User: How does this starting nanobody sit on its target, phosphoribosylglycinamide formyltransferase?

Target: MLNYLGILASGSGSNMEAIANAISNKEINAQIRVVIYNNPDAKVKERAERLGIPAVLINHRDYKSREDLDRAIIQTLNEYQVNLVIMAGWMRVVTQVLIDAFSDRILNIHPSLLPSFRGTHAIDQALNYGVKIAGCTVHIVSLEVDSGKILEQAAVPVLTSDTVESLQQRIQVQEHIIYPKAIANFLAPVSNT

Nanobody: EVQLVESGGGLVQPGGSLRLSCAASGFTLKDIYTIHWVRRAPGKGEELVARIGADNGATYYADSVKGRFTISADISKNTAYLQMNSLRVEDTAVYYCARTDGVDYYGTGLGFIDHWGQGTLVTVSS

Computed backbone of the complex, before any changes:
Amino acid sequence: MLNYLGILASGSGSNMEAIANAISNKEINAQIRVVIYNNPDAKVKERAERLGIPAVLINHRDYKSREDLDRAIIQTLNEYQVNLVIMAGWMRVVTQVLIDAFSDRILNIHPSLLPSFRGTHAIDQALNYGVKIAGCTVHIVSLEVDSGKILEQAAVPVLTSDTVESLQQRIQVQEHIIYPKAIANFLAPVSNT
Amino acid sequence: EVQLVESGGGLVQPGGSLRLSCAASGFTLKDIYTIHWVRRAPGKGEELVARIGADNGATYYADSVKGRFTISADISKNTAYLQMNSLRVEDTAVYYCARTDGVDYYGTGLGFIDHWGQGTLVTVSS
């Protein structure tokens, strides 16, 4: 079975690189076919070039609706024969159009211990609330934001002196561990039939 | 057409207060995810001053303004506000309202802003 990953990223692409390294180390039996990015200046473009991954710009500003953006994304994913979509720092709200095209085959990572701190600015939410334990969650994407089946989680301590930036960095360390793990487990044959 | 129109700037003495308004048109604040206030002081780059997540009310403030400035949004008036108290000379800048139509889980970067207002000048001087 061929596992063809398409990655959606808006920024640095650090999770994409962690996944690519896991594939290179044979921890994930898959191939990254394409990374789609929406911001022309995003660092993920340079990172993808260095890793030898095709990178395609689909600038959301060129589309009249979120659905039209998602239709263009689907067309590109199909051209690359993608069968699993990985949202890795994707900052666009996905629509039912994209979800239906890849039903139960879109993964996302969120920087909180879901169901806590859904939605935007999760790290701000955690710091403002004053939790002592934060984290990250890999889940299957559903139409309700941050509500799909949970695949992996990791806890991250919140330190008294934390800023948004320092907590984000500590969470990202765990993201780079659990996202490749979740993908590998998702693609593994079912062992308890 | 999407528009963000700032108002409420002007000349104020140190220690004074101003309230900036950002009237949105061409979209509904309820439908967007983040409103930002960004400032550009003379000879300086852009600095994120504050932001508010429309979906959950989550706020962020730059350390330079924490405790002095308050961001808010009034969905019924389609307007965001920046209440600026205890103003200092270093707060002198052009203040821009800006939006992100998307999800920003991680950071304070300005590269995800998809629309900017024209700006309103705030001058703090004795």

Reply: The structures and outcomes here are computed predictions, not laboratory measurements. Numbering is sequential along each chain, with no antibody scheme.

In the binder's CDR1, Thr34 hydrogen-bonds to target His121. In CDR2, Arg51 pairs with target Asp124, while Asp55 and Asn56 bond to target Thr120. In CDR3, Asp101 forms salt bridges with target Arg66 and Arg92, and Val103 and Phe112 rest against target Met91.

User: Binder Gly111 only grazes target Asn39 and Arg61. Does G111W weaken or strengthen the grip?

Reply: It is predicted to strengthen it. Trp111 lies against target Asn38, Asn39 and His60, hydrogen-bonds to Asn39, and bonds to Arg61 through its backbone. The broad ring probably covers surface that glycine leaves open. This variant becomes the template, the design on which the next step builds.

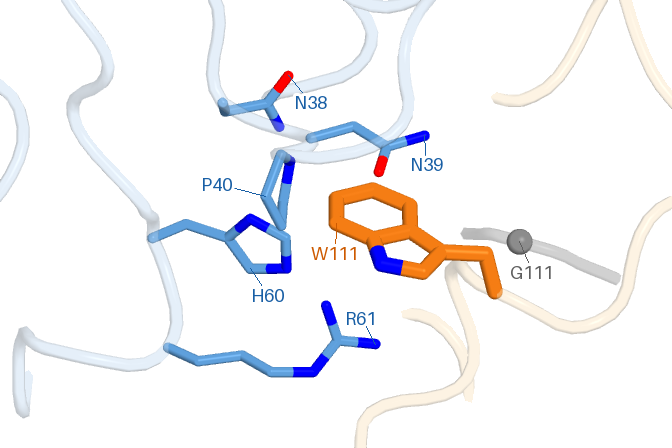
G111W, with the old residue gray, the new orange, and target residues including Asn39, His60 and Arg61 blue. Only one of the repeated predictions is pictured each time, with dashes for its possible hydrogen bonds; only those that persist from model to model count as bonds in the text.

User: In the template, Tyr105 brushes target Met91 and His121, and Phe112 contacts target Ser10 and Met91. Might Y105K+F112R bind more poorly?

Reply: Yes, far poorer binding is expected. Lys105 gains a salt bridge with target Asp146 and a hydrogen bond to His110, while Arg112 keeps only target Met91. Partly burying two charges may cost more than the new bonds repay.

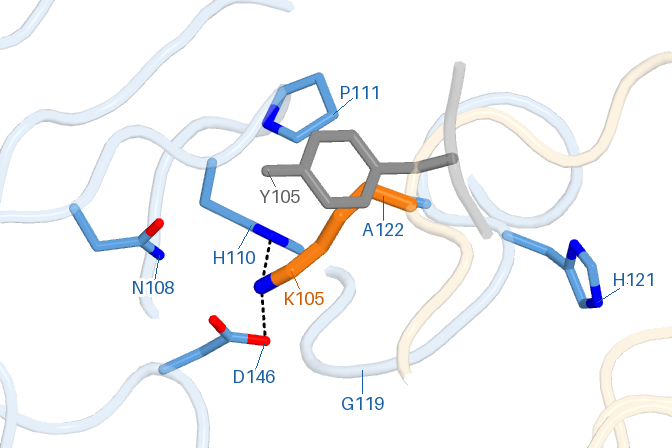
Y105K beside target His110, Pro111, Ala122 and Asp146.

User: Binder Tyr33 skims target Arg66, while Asn56 bonds to target Thr120's backbone and leans on Gln125. True or false: Y33D+N56Y would cost some binding.

Reply: True, a large loss is predicted. No reliable pose emerges, so contacts cannot explain it or single out either substitution.

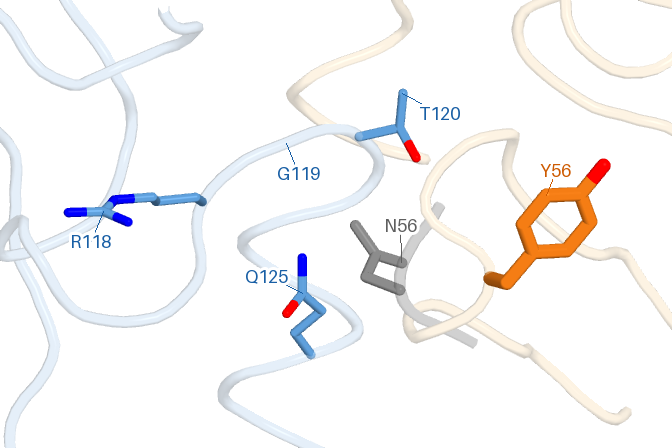
N56Y near target Arg118, Thr120 and Gln125.

User: Binder Ala54 has no stable contact, and Asn56 still meets target Thr120 and Gln125. Tighter or looser after A54T+N56S?

Reply: Tighter, by prediction, and both join the template. Thr54 also lacks a stable contact. Ser56 keeps asparagine's contacts and adds a hydrogen bond to target Thr120's side chain. A short hydroxyl side chain may fit this loop better, though the step does not separate the substitutions.

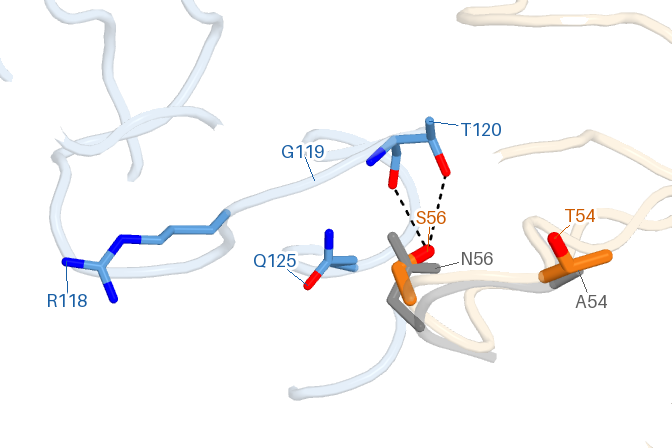
A54T+N56S with target Gly119, Thr120 and Gln125.

User: Binder Asp55 and Ser56 each bond to target Thr120's backbone and side chain. Does D55S+S56H weaken or strengthen the grip?

Reply: It weakens the modelled grip. His56 preserves its bonds, but Ser55 scarcely reaches target Thr120. Losing the aspartate's hydrogen bonds is a plausible cause, although histidine's bulk could contribute.

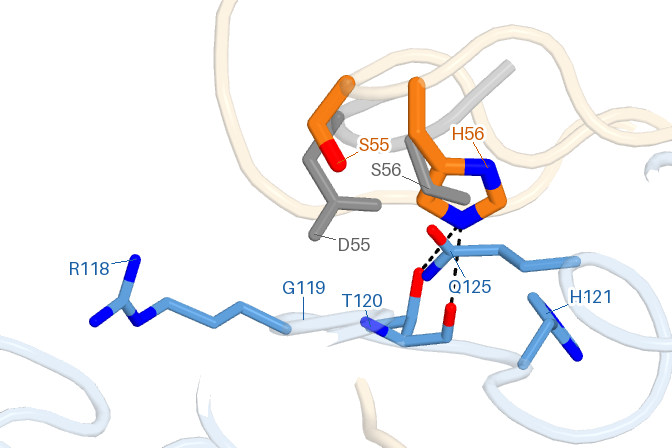
D55S+S56H beside target Thr120, His121 and Gln125.

User: Binder Ser56 holds target Thr120 and Gln125, and Trp111 holds target Asn39 and Arg61. Might S56N+W111N bind more poorly?

Reply: Yes, much poorer binding is expected. Asn56 bonds to the backbones of target Arg118 and Thr120, but Asn111 finds no lasting partner, and binder Ile113 loses its bond to target Arg61. Removing the ring probably loosens this stretch of CDR3.

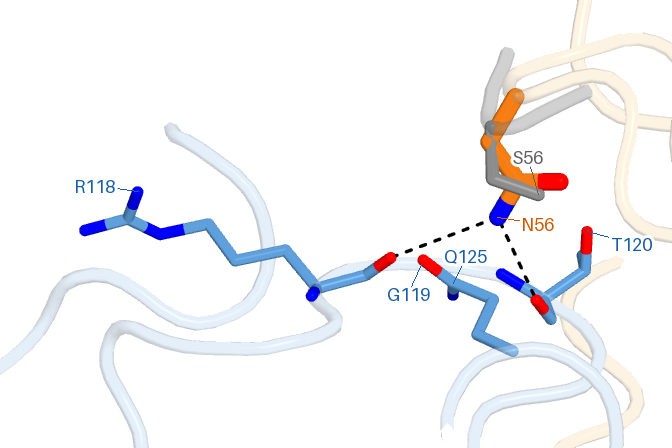
S56N with target Arg118, Thr120 and Gln125.

User: Binder Asp101 pairs with target Arg66 and Arg92, and Gly102 grazes target Met91, Val93 and Thr120. True or false: D101T+G102R would cost binding.

Reply: True, the computed loss is large, and there is no dependable pose to inspect. Removing a negative charge and adding a positive one near two target arginines may turn attraction into repulsion.

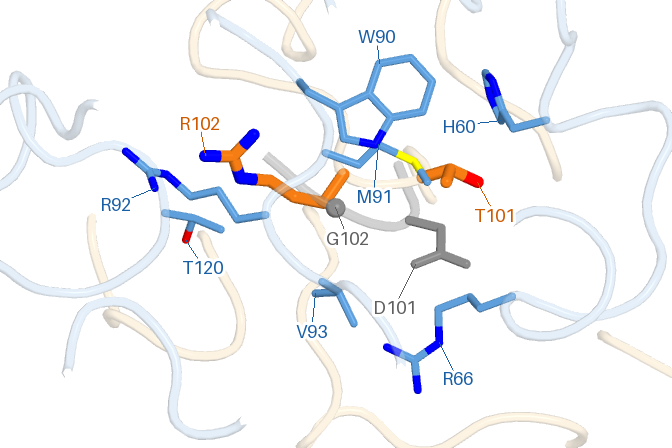
D101T+G102R near target Arg66, Met91 and Arg92.

User: Binder Val103 shares a backbone hydrogen bond with target Met91 and rests on it and Thr120. Binder Phe112 contacts target Ser10 and Met91. Tighter or looser after V103T+F112I?

Reply: Tighter in the prediction, so the template takes both. Yet Thr103 only brushes target Met91, Thr120 and His121, and Ile112 only brushes target Arg61 and Met91. These lighter contacts do not explain the gain.

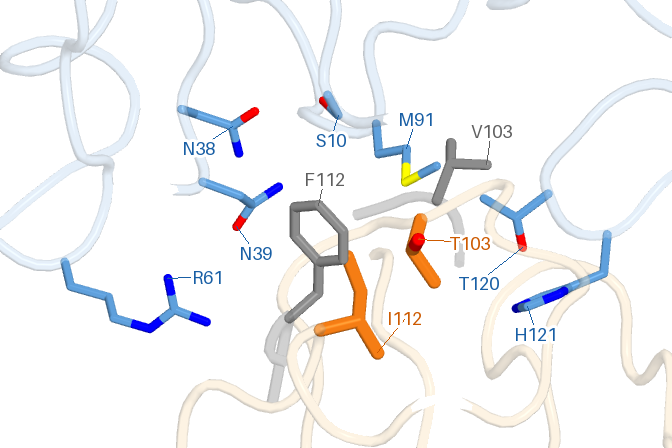
V103T+F112I with target Arg61, Met91, Thr120 and His121.

User: Binder Asp104 bonds to target His121's backbone, and Thr108 skims target Glu165. Does D104Q+T108N weaken or strengthen the grip?

Reply: It is predicted to weaken it. Gln104 loses that bond, and Asn108 merely grazes target Val164. The shorter, charged aspartate may be better placed to accept a hydrogen bond from the backbone.

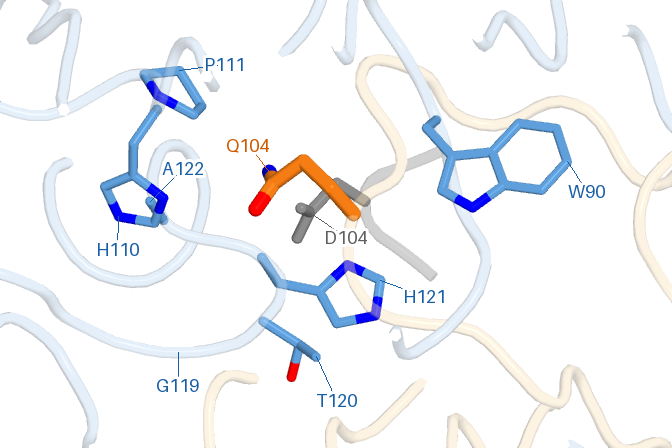
D104Q beside target Thr120, His121 and Ala122.

User: Binder Gly53 lightly touches target Thr120 and His121. Might G53A bind more poorly?

Reply: Yes, far poorer binding is expected. Ala53 presses on target His121, while binder Trp111 leaves target Asn39 and Arg61 for His121. Even one added methyl group seems enough to shift the interface.

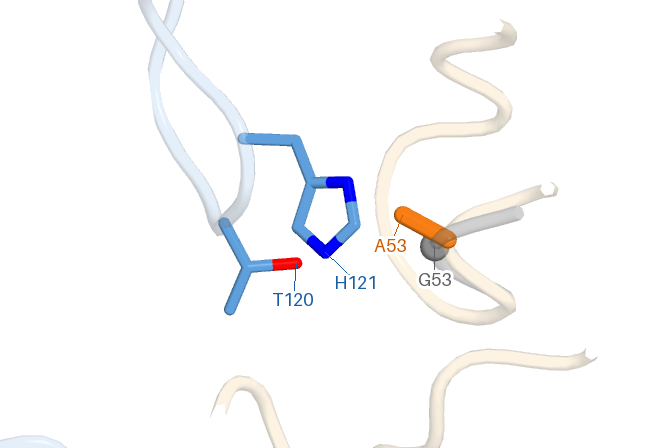
G53A next to target Thr120 and His121.

User: Binder Asp104 bonds to target His121. Binder Tyr106 nestles among target His121, Ile123, Val164 and Gln168, bonding to Ala122's backbone. True or false: D104Q+Y106L would cost binding.

Reply: True, a loss is predicted. Both hydrogen bonds disappear, and Leu106 only skims target Met91 and Gln168. Leucine lacks tyrosine's reach and hydroxyl, but D104Q, also present in an earlier setback, may account for some or all of the loss.

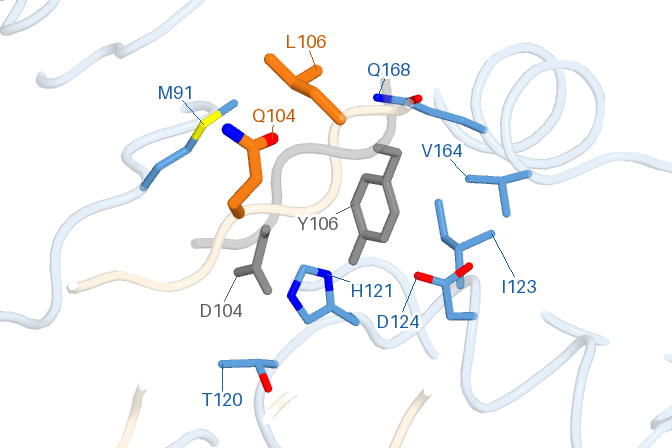
D104Q+Y106L with target His121, Ile123, Val164 and Gln168.

User: Binder Asp114 makes glancing contact with target Arg61 and Arg92. Tighter or looser after D114N?

Reply: Much looser, as modelled. Asn114 still grazes both arginines, plus target His60, so its contacts explain little. The negative charge probably matters near this positive patch even without a salt bridge.

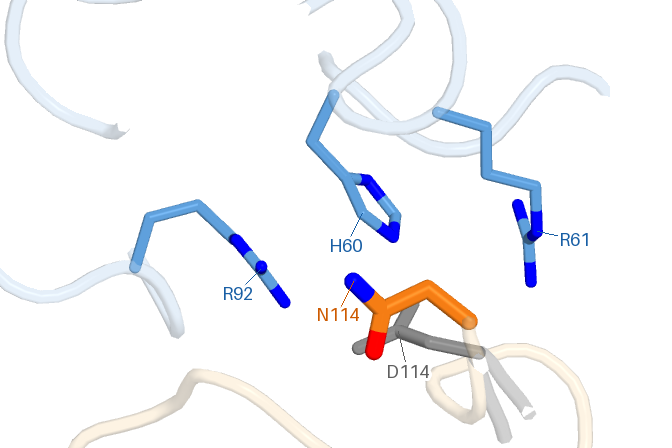
D114N near target His60, Arg61 and Arg92.

User: Binder Tyr33 brushes target Arg66, and Gly102 brushes target Met91 and Val93. Does Y33F+G102N weaken or strengthen the grip?

Reply: It greatly weakens the predicted grip. Phe33 has no stable contact, Asn102 hardly meets target Met91, and binder Trp111 and Ile113 lose their backbone bonds to target Arg61. The loop may need glycine's flexibility, though the lost tyrosine hydroxyl could also matter.

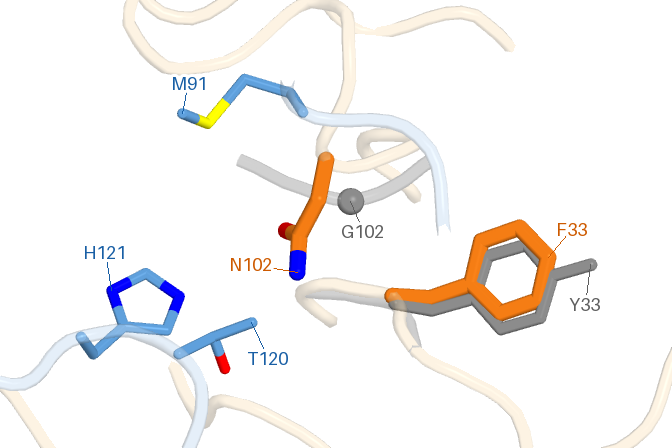
Y33F+G102N by target Met91, Thr120 and His121, with the old binder laid onto the new pose.

User: Binder Tyr106 still contacts target His121, Ala122, Ile123, Val164 and Gln168. Might Y106D bind more poorly?

Reply: Yes, far poorer binding is expected. Asp106 contacts only target Gly11, and binder Trp111 lets go of target Asn39 and Arg61. A small charged group probably cannot replace a ring in this partly hydrophobic site.

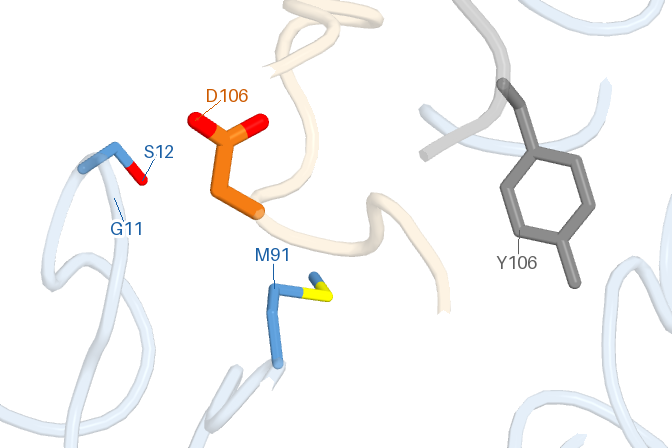
Y106D by target Gly11, Ser12 and Met91, with the old binder laid onto the new pose.

User: Binder Thr103 grazes target Met91, Thr120 and His121, while Trp111 engages target Asn39 and Arg61. True or false: T103V+W111G would cost binding.

Reply: True, a large loss is computed. Val103 regains its backbone bond with target Met91, but Gly111 makes no lasting contact and binder Ile113 releases target Arg61. The restored bond apparently cannot make up for the missing ring.

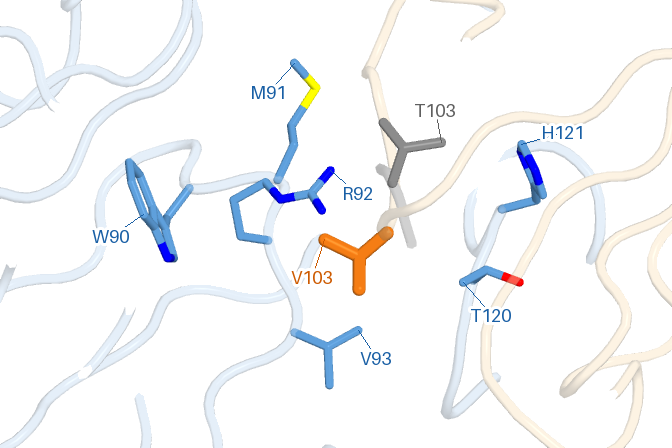
T103V beside target Met91, Thr120 and His121.

User: Binder Ser56 meets target Thr120 and Gln125, and Ile112 skims target Arg61 and Met91. Tighter or looser after S56N+I112F?

Reply: Looser, by prediction. Phe112 settles on target Met91 and Asn56 keeps the bond to target Thr120's backbone, but binder residues 56 and 58 both lose target Gln125. The larger side chains may disturb CDR2's seating, though neither is tested alone.

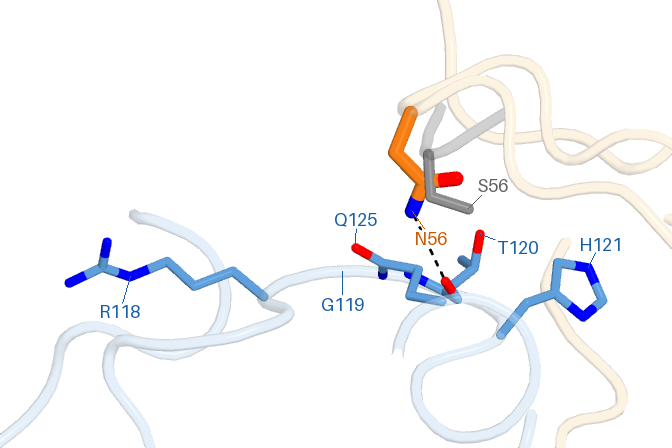
S56N near target Thr120, His121 and Gln125.

User: Which design comes out best, and what does this target want?

Reply: The template carrying A54T+N56S+V103T+G111W+F112I, which has a confidently modelled interface and is predicted to bind far better than the start.

Its sequence: EVQLVESGGGLVQPGGSLRLSCAASGFTLKDIYTIHWVRRAPGKGEELVARIGTDSGATYYADSVKGRFTISADISKNTAYLQMNSLRVEDTAVYYCARTDGTDYYGTGLWIIDHWGQGTLVTVSS

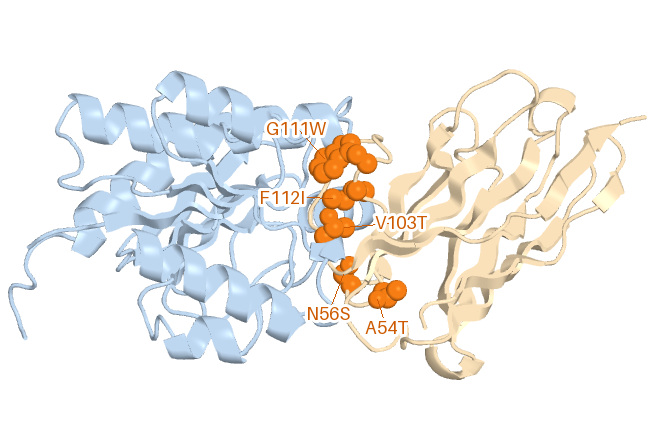
The final complex, with the target pale blue, the binder pale orange, and side chains that differ from the start as orange spheres.

The predictions favor two aromatic anchors in the binder: Trp111 against target Asn39 and Arg61, and Tyr106 among target His121, Ile123, Val164 and Gln168. They favor negative charge facing the target's arginines, at binder Asp114 and probably Asp101.

Along target Thr120 and His121, they favor short hydrogen-bonding side chains, namely binder Asp55, Ser56 and Asp104, although that evidence comes from paired substitutions. Binder Thr103 and Ile112 are likewise supported only in combination.

They argue against enlarging binder Gly53 and probably Gly102, putting bulky residues at position 56, introducing positive charges at 105 and 112 together, or giving up either aromatic anchor.